How do you grip a surface where greasy aromatic and aliphatic side chains sit among charges and hydrogen-bonding groups? A binder has to cover the first kind without leaving the second buried and unpartnered. That is the problem posed by this site on an archaeal DUF192 domain-containing protein.

The target sequence: MALNNFTYTDERNKKRAIKVKRVSVFSTGLMFKRNSSPLLFDMGEYRTFSIHSLFCPRFKALWLDTEKKVVKIIDVKPWKLNLRGEGRYLLEIPLK

The starting design, an 89-residue minibinder: ALIFFDDGNKEYNKRIIIIIIRDGIKRYKKILKKAKDDEKVKKAARRLLFMAERALEAVENGNFDDDDYFDGDDDDLDAILRYLEEEDA

Here is the predicted structure of the unmutated complex.
């Protein structure tokens, strides 16, 4: 599946561009993947949701509001069960 | 990372986490059968399996909270992920 350009406003109000793989909200995400492209999830609306990192390598998680501005950032270690945030978009960037 | 919606439904989230952990346990057991002479991968799978089974028991019994985390070794996880990547090559 081809990578898409995605532009967002970071926590310092600076525009950023990144190539992402758009995935379904039902995707297993980074589970059991060593070398994945950044993943973008679109919830369709601003809402509360949780993520986990079971069986995932370490990644950075960004919750983005409807205007694609970062509202929460977590450096996610493996083996976390329930990391809660609010947003419309979730960006998961693998860390090495 | 898998996403699930947190509408305050703790029982729904619990069931999803149990399914995820059970899938991981099944995968580790499969690796132990197929890795044969790769002792590094087998040792990593055994350690992660032990951790996953303890985690499953804790979640099933309700003996967990947001401050608890599973203490799996990152090097073990990388060994498993590398094995799986190479198997698919």
């Amino acid at each position: 599946m081809a990578l898409n350009n995605f532009t967002y406003t970071d926590e310092r109000n600076k525009k950023r561009a990144i190539k992402v793989k758009r995935v379904s909200v039902f995707s297993t995400g980074l589970m059991f993947k060593r070398n994945s492209s950044p993943l973008l999830f679109d919830m369709g609306e601003y809402r509360t949701f949780s993520i986990h990192s079971l069986f995932c390598p370490r990644f950075k998680a960004l919750w983005l509001d409807t205007e694609k501005k970062v509202v929460k950032i977590i450096d996610v270690k493996p083996w976390k069960l329930n990391l809660r945030g609010e947003g419309r978009y979730l960006l998961e960037i693998p860390l090495k | 990372a898998l996403i699930f919606f947190d509408d305050g439904n703790k029982e729904y989230n619990k069931r999803i986490i149990i399914i995820i952990i059970r899938d991981g346990i099944k995968r580790y057991k499969k690796i132990l059968k197929k890795a044969k002479d790769d002792e590094k991968v087998k040792k990593a799978a055994r350690r992660l399996l032990f951790m996953a089974e303890r985690a499953l028991e804790a979640v099933e019994n309700g003996n967990f909270d947001d401050d608890d985390y599973f203490d799996g070794d990152d090097d073990d996880l990388d060994a498993i992920l590398r094995y799986l990547e190479e198997e698919d090559a």

All structures and binding effects here come from computation, not measurement. Each mutant is compared with the parent sequence, meaning the best design so far, and changes are always in the binder.

## I3A + R27N

Is predicted binding worse or better with I3A + R27N? Neither, so the parent sequence stays. In the binder's opening loop, I3 rests against target F41, M43, F49 and L90. Alanine gives these up but touches target S50 and I51, with a backbone hydrogen bond to S50 that may compensate. In helix 1, N27 meets target F32 just as arginine does.

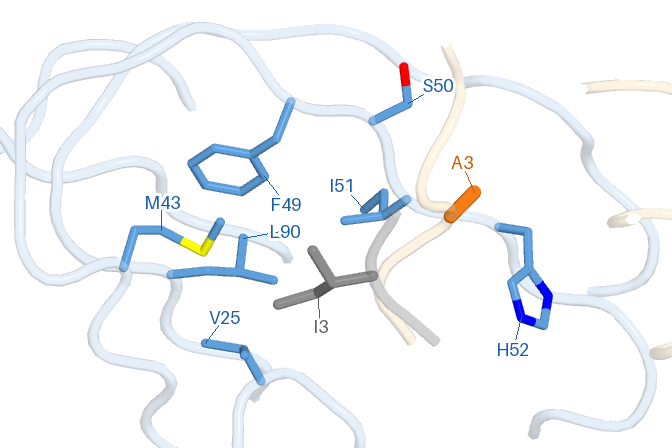
I3A near target M43, F49, S50 and I51, with the old side chain gray, the new one orange and target residues blue. In every panel, a dashed line is a polar contact in that particular model; the description keeps to bonds found in a majority of the models.

## I3M + I17M + G24Y

Should we worry that I3M + I17M + G24Y might wreck binding? Yes, the prediction is far worse. In the parent sequence, I3 occupies a hydrophobic patch, I17 touches target L81, and G24 in helix 1 grazes target F32 and F55. The mutant cannot be placed reliably, so there are no new contacts to explain the drop.

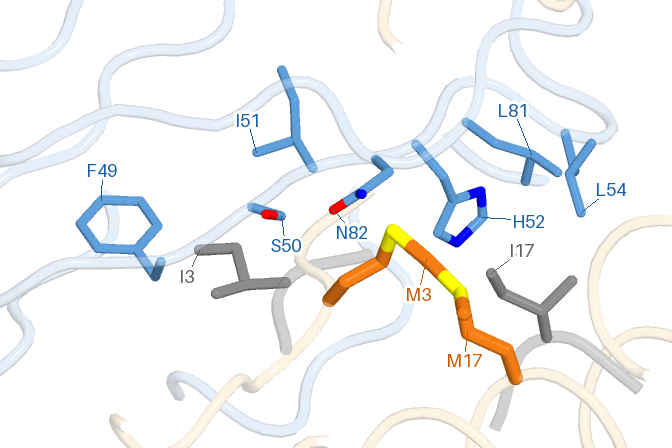
I3M and I17M with target F49, H52, L54 and L81.

## F4M + L48I

Does the F4M + L48I mutant lose affinity? No, predicted affinity is preserved, though neither change is kept. Loop residue M4 retains phenylalanine's backbone hydrogen bond to target S50 and also reaches I51 and H52. In helix 2, I48 holds target W79 and adds F55, while some contacts elsewhere slip away.

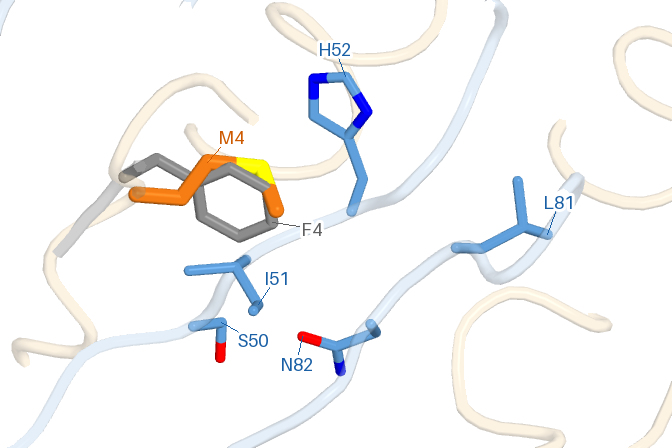
F4M beside target S50, I51 and H52.

## I20L + G72Y

Is binding to the target worse or better with I20L + G72Y? Neither, in the prediction. Helix 1's L20 keeps isoleucine's contacts with target M31, H52 and L54 but loses F55. Loop position 72 goes from skimming target W79 to leaning on P78, and binder L48 leaves W79. The trades appear to cancel.

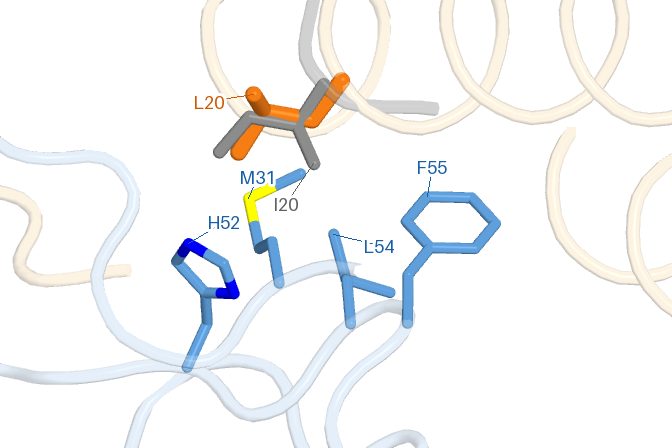
I20L among target M31, H52, L54 and F55.

## A1I + L81F

Is A1I + L81F cause for concern? Yes, binding is predicted to worsen. At the binder's tip, I1 loses alanine's backbone hydrogen bond to target E92 and forms one with T28. In helix 3, F81 keeps leucine's contacts with target F32, R34 and P57, adding F55 and C56. Touching more residues is no guarantee of improvement, and either change could be responsible.

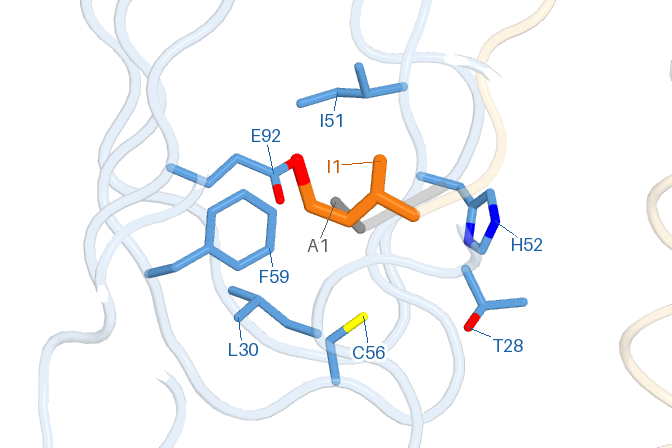
A1I near target T28, I51, H52 and E92.

## A1M + D7E

Does A1M + D7E cost affinity? Yes, predicted affinity falls. M1 lies against target T28, M31 and H52, but the bond to E92 is gone. Loop residue E7 gains a salt bridge to target R84 where aspartate has no lasting partner. The echo of A1I suggests that bulk suits position 1 poorly.

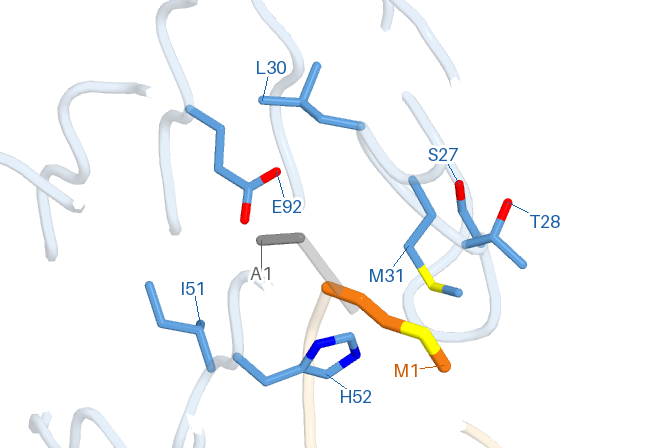
A1M with target T28, M31, H52 and E92.

## L2F + I20M + V59I

Is modelled binding stronger or weaker with L2F + I20M + V59I? Weaker. Loop residue F2 touches target F26 and H52 but lacks leucine's backbone hydrogen bond to H52. M20 lets go of target L54 and F55, while position 59 in helix 2 still only brushes target L81. Either loss could matter.

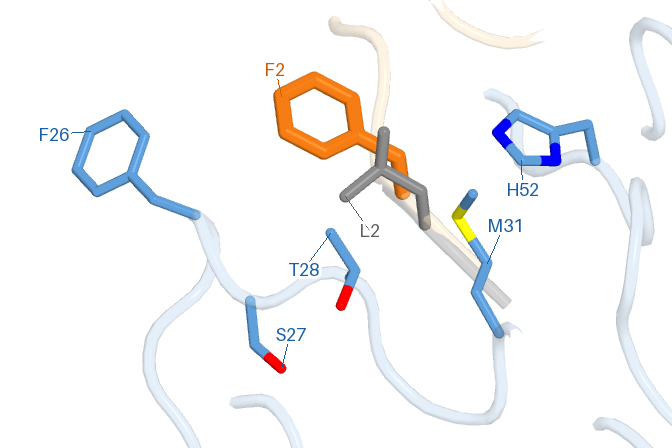
L2F beside target F26, M31 and H52.

## F5P + Y69R

Should we fear for binding with F5P + Y69R? No, the prediction hardly moves. Proline abandons F5's contacts with target M43 and R47, and loop position 69 loses its faint touch on target K80. Binder residues 2 to 4 pick up hydrophobic contacts, perhaps making up the difference.

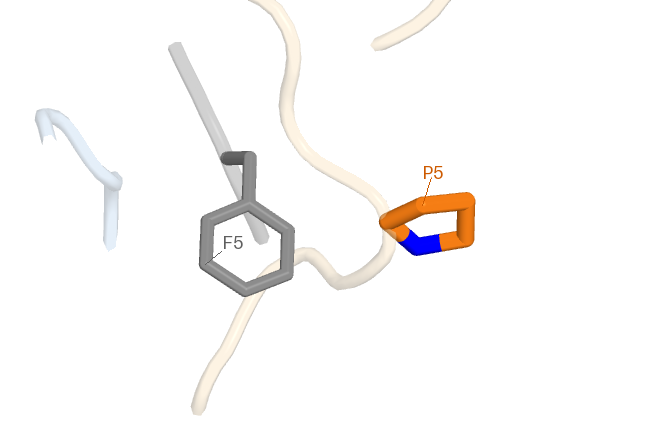
F5P with the old binder laid onto the new pose and no target residue close enough to draw.

## F4L + L77T

Does the F4L + L77T mutant give up affinity? No, computed affinity holds. L4 loses phenylalanine's hold on target S50. In helix 3, L77 lies against target F55, P78 and W79, whereas threonine merely grazes C56 and P78. Binder A52 newly meets target W79, but the contacts don't fully explain this tolerance.

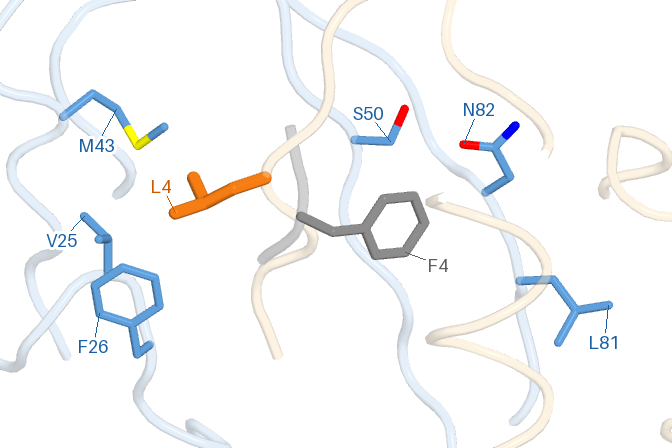
F4L with target V25, F26, M43 and S50.

## I17L + L77Q + A79D

Does I17L + L77Q + A79D help or hurt? Neither; predicted binding is about the same. Position 17 in helix 1 shifts from target L81 to H52. Q77 exchanges leucine's hydrophobic contacts for a hydrogen bond to the backbone of target C56, again suggesting that leucine is dispensable here. Nearby position 79 stays unengaged.

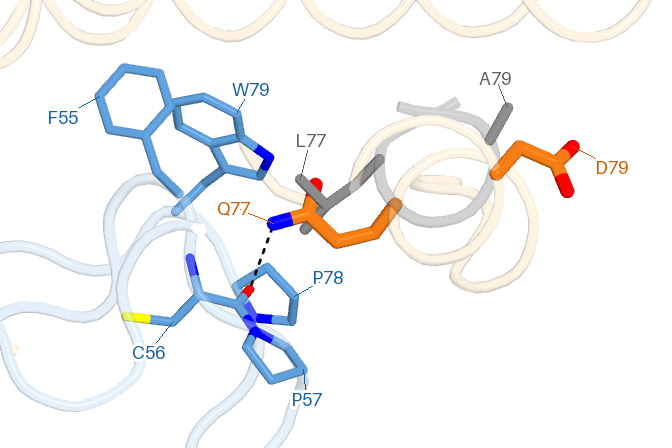
L77Q and A79D with target F55, C56, P78 and W79.

## Y28R + Y69N

Might Y28R + Y69N damage binding? Yes, it is expected to weaken. In helix 1, Y28 rests on target F55, while arginine meets F32 instead. Binder I20 also loses F55, and N69 gives up a marginal contact with target K80. Disturbed packing around F55 is a plausible cause.

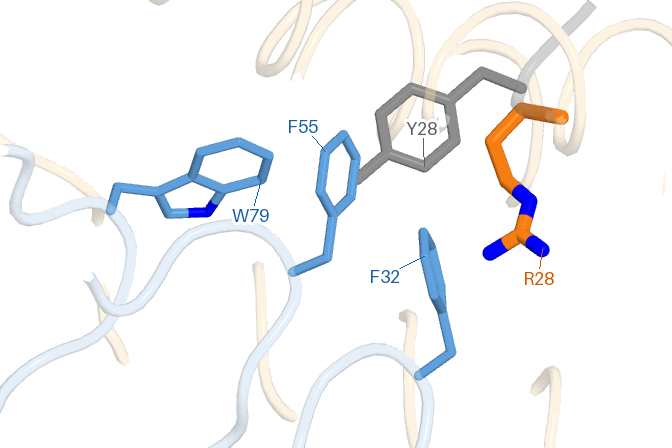
Y28R near target F32, F55 and W79.

## L2F + Y69D

Is affinity lost with L2F + Y69D? Yes, according to the prediction. F2 again trades the backbone hydrogen bond to target H52 for packing against F26 and H52, and D69 loses tyrosine's light touch on target K80. The repeat casts suspicion on F2, although it never appears alone.

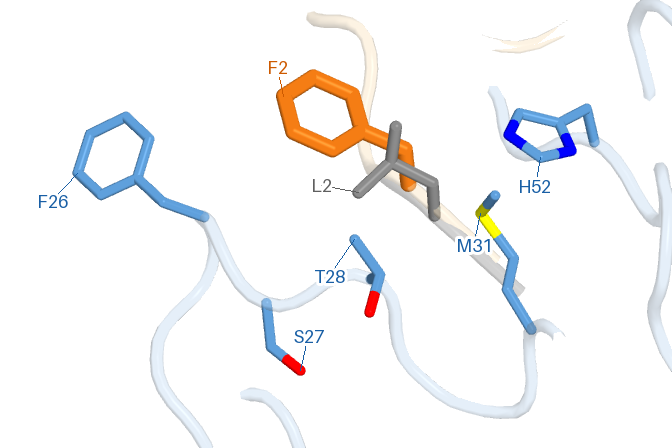
L2F with target F26, T28 and H52.

## A1S + L2S + I17Y

Is predicted binding worse or better with A1S + L2S + I17Y? Better, and this mutant becomes the parent sequence. Both serines keep the existing backbone hydrogen bonds and add side-chain ones: S1 to target E92 and the H52 backbone, S2 to H52.

Where I17 touches only target L81, tyrosine spans H52, L54, L81 and N82, hydrogen bonding to N82. Hydroxyls seem well matched to these polar groups, though the three changes share the credit.

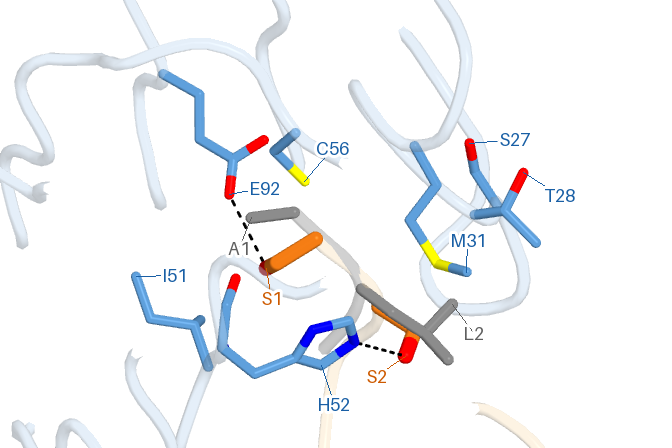
A1S and L2S near target I51, H52 and E92.

## F4Q + Y17N

Should F4Q + Y17N worry us? Yes, binding is predicted to suffer. Q4 keeps the backbone bond to target S50 but loses H52. N17 retains only target L81, dropping the hydrogen bonds to N82, and binder S1 loses bonds too. Asparagine is probably too short to do tyrosine's job, though F4Q may contribute.

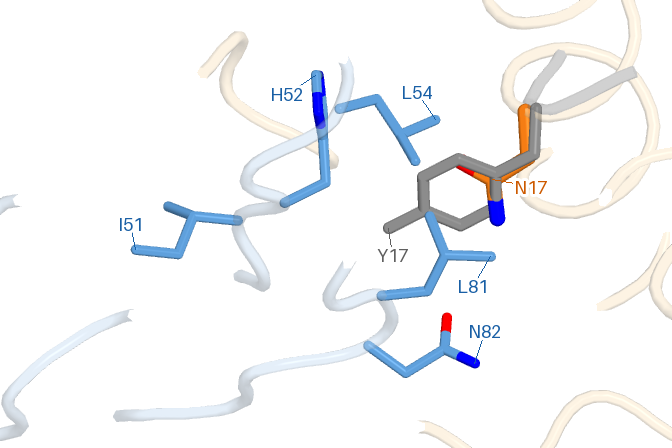
Y17N with target H52, L54, L81 and N82.

## I21L + L77K

Does the I21L + L77K mutant lose affinity? No, it gains predicted affinity, and both changes join the parent sequence. In helix 1, I21 touches only target L54, while leucine also reaches F55 and W79. Lysine loosens position 77's contact with target P78. The fit of leucine against the aromatic rings seems the likelier source of the gain, but it is not tested separately.

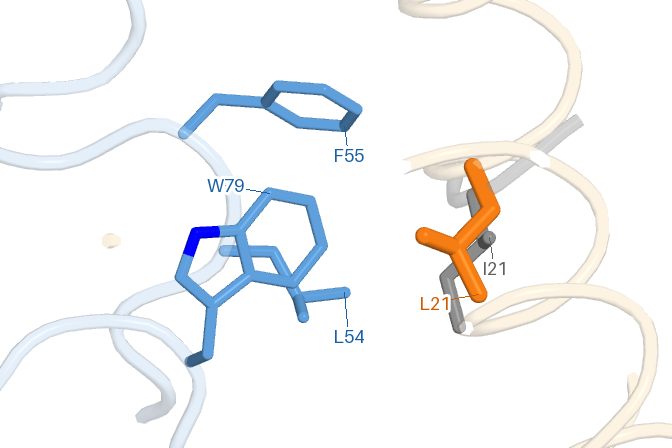
I21L beside target L54, F55 and W79.

## F64V + E86S

Is binding stronger or weaker with F64V + E86S? Weaker, as modelled. Loop position 64 touches target L81 either way, and position 86 in helix 3 has no stable partner before or after. The effect may be indirect, since binder D7 loses its contacts with target S50 and R84.

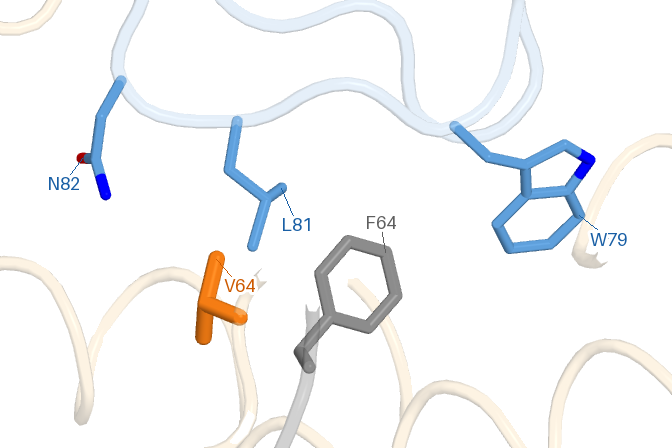
F64V near target W79, L81 and N82.

## S1E + F64L + R82E

Could S1E + F64L + R82E wreck binding? Yes, it is predicted to be far worse. E1 loses serine's hydrogen bonds to target E92 and puts a negative charge beside it, and binder S2 loses its side-chain bond to target H52. L64 only skims target L81. In helix 3, E82 removes a like-charge pairing with target R34 but forms no salt bridge. Repulsion at the tip is the leading suspect.

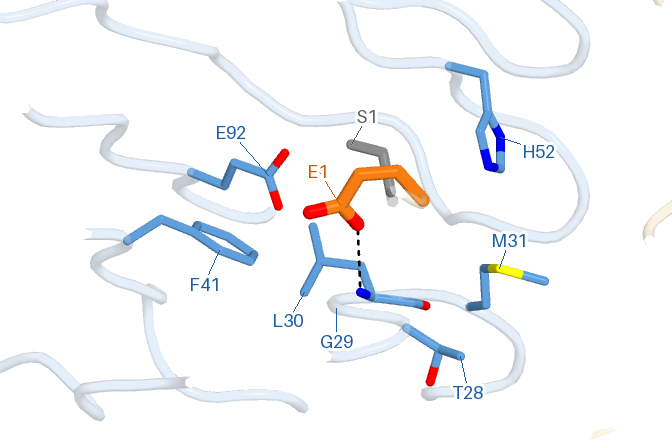
S1E with target T28, L30, H52 and E92.

## M51V + A52I

Does M51V + A52I sacrifice affinity? No, computed affinity rises, and both changes enter the parent sequence. In helix 2, M51 has no lasting contact and A52 touches just target F55. Valine now meets target W79, and isoleucine spans F55 and W79. Binder L48 regains W79 too, so the branched side chains probably make a snugger seat for its ring.

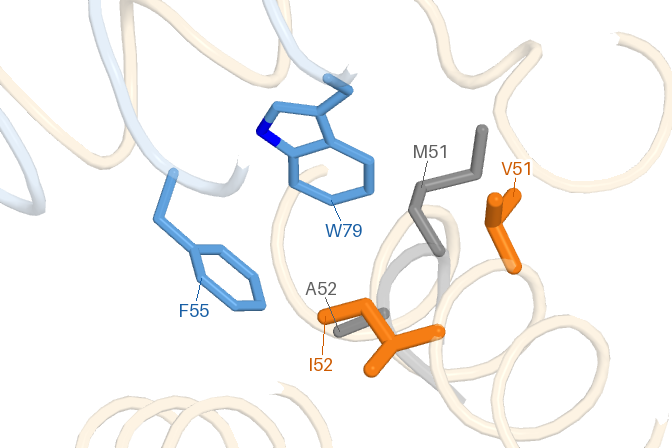
M51V and A52I beside target F55 and W79.

## F64V + E85A

Is predicted binding worse or better with F64V + E85A? Neither, and the parent sequence stands. Alanine removes E85's salt bridge from helix 3 to target R34. Position 64, previously only in glancing contact, gains a backbone hydrogen bond to target N82, and binder D67 engages target L81, possibly offsetting the loss.

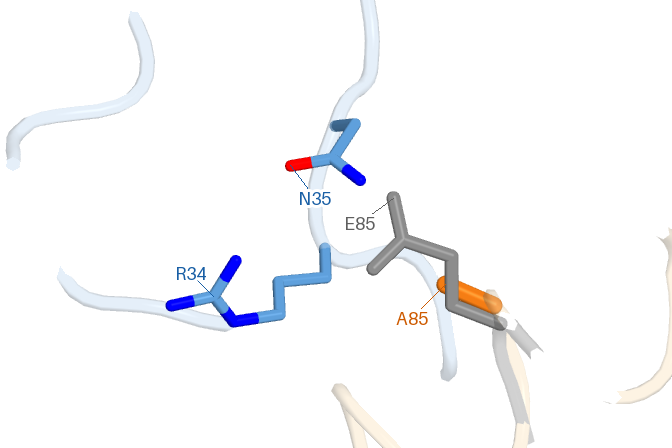
E85A near target R34 and N35.

## What this target wants

The best design carries A1S + L2S + I17Y + I21L + M51V + A52I + L77K. It is predicted to bind far better than the start, with a confidently modelled interface.

Its sequence: SSIFFDDGNKEYNKRIYIIILRDGIKRYKKILKKAKDDEKVKKAARRLLFVIERALEAVENGNFDDDDYFDGDDDDKDAILRYLEEEDA

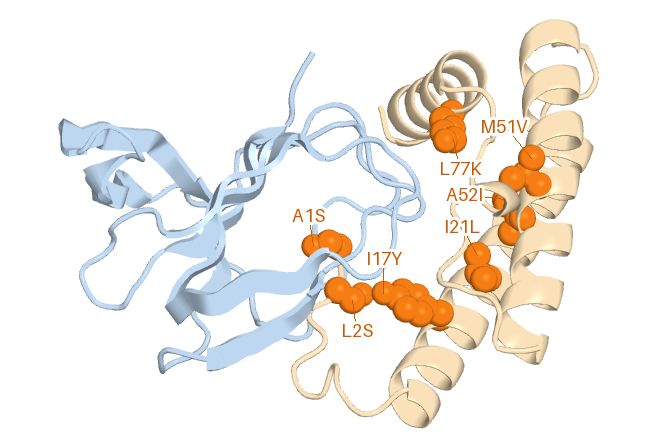
The final complex, with the target pale blue, the binder pale orange and side chains that differ from the start as orange spheres.

The predictions favor small hydrogen-bonding side chains at binder positions 1 and 2, beside target H52 and E92, and a tyrosine at 17 that can both pack and bond to target N82. Around target L54, F55 and W79, they favor a hydrophobic cover: branched side chains at 20, 21, 48, 51 and 52, and aromatic ones at 28 and 70.

Binder I3 and F5 cover the patch around target M43 and F49, while D7 pairs with target R84, and D78 and E85 with target R34. Still, positions 3, 4, 5 and 85 each tolerate some replacement, and 77 accepts polar residues.

Because the changes come in groups, the warnings are inferences. The predictions argue against bulk or negative charge at position 1, phenylalanine at 2, a short polar residue at 17, and arginine in place of the ring at 28.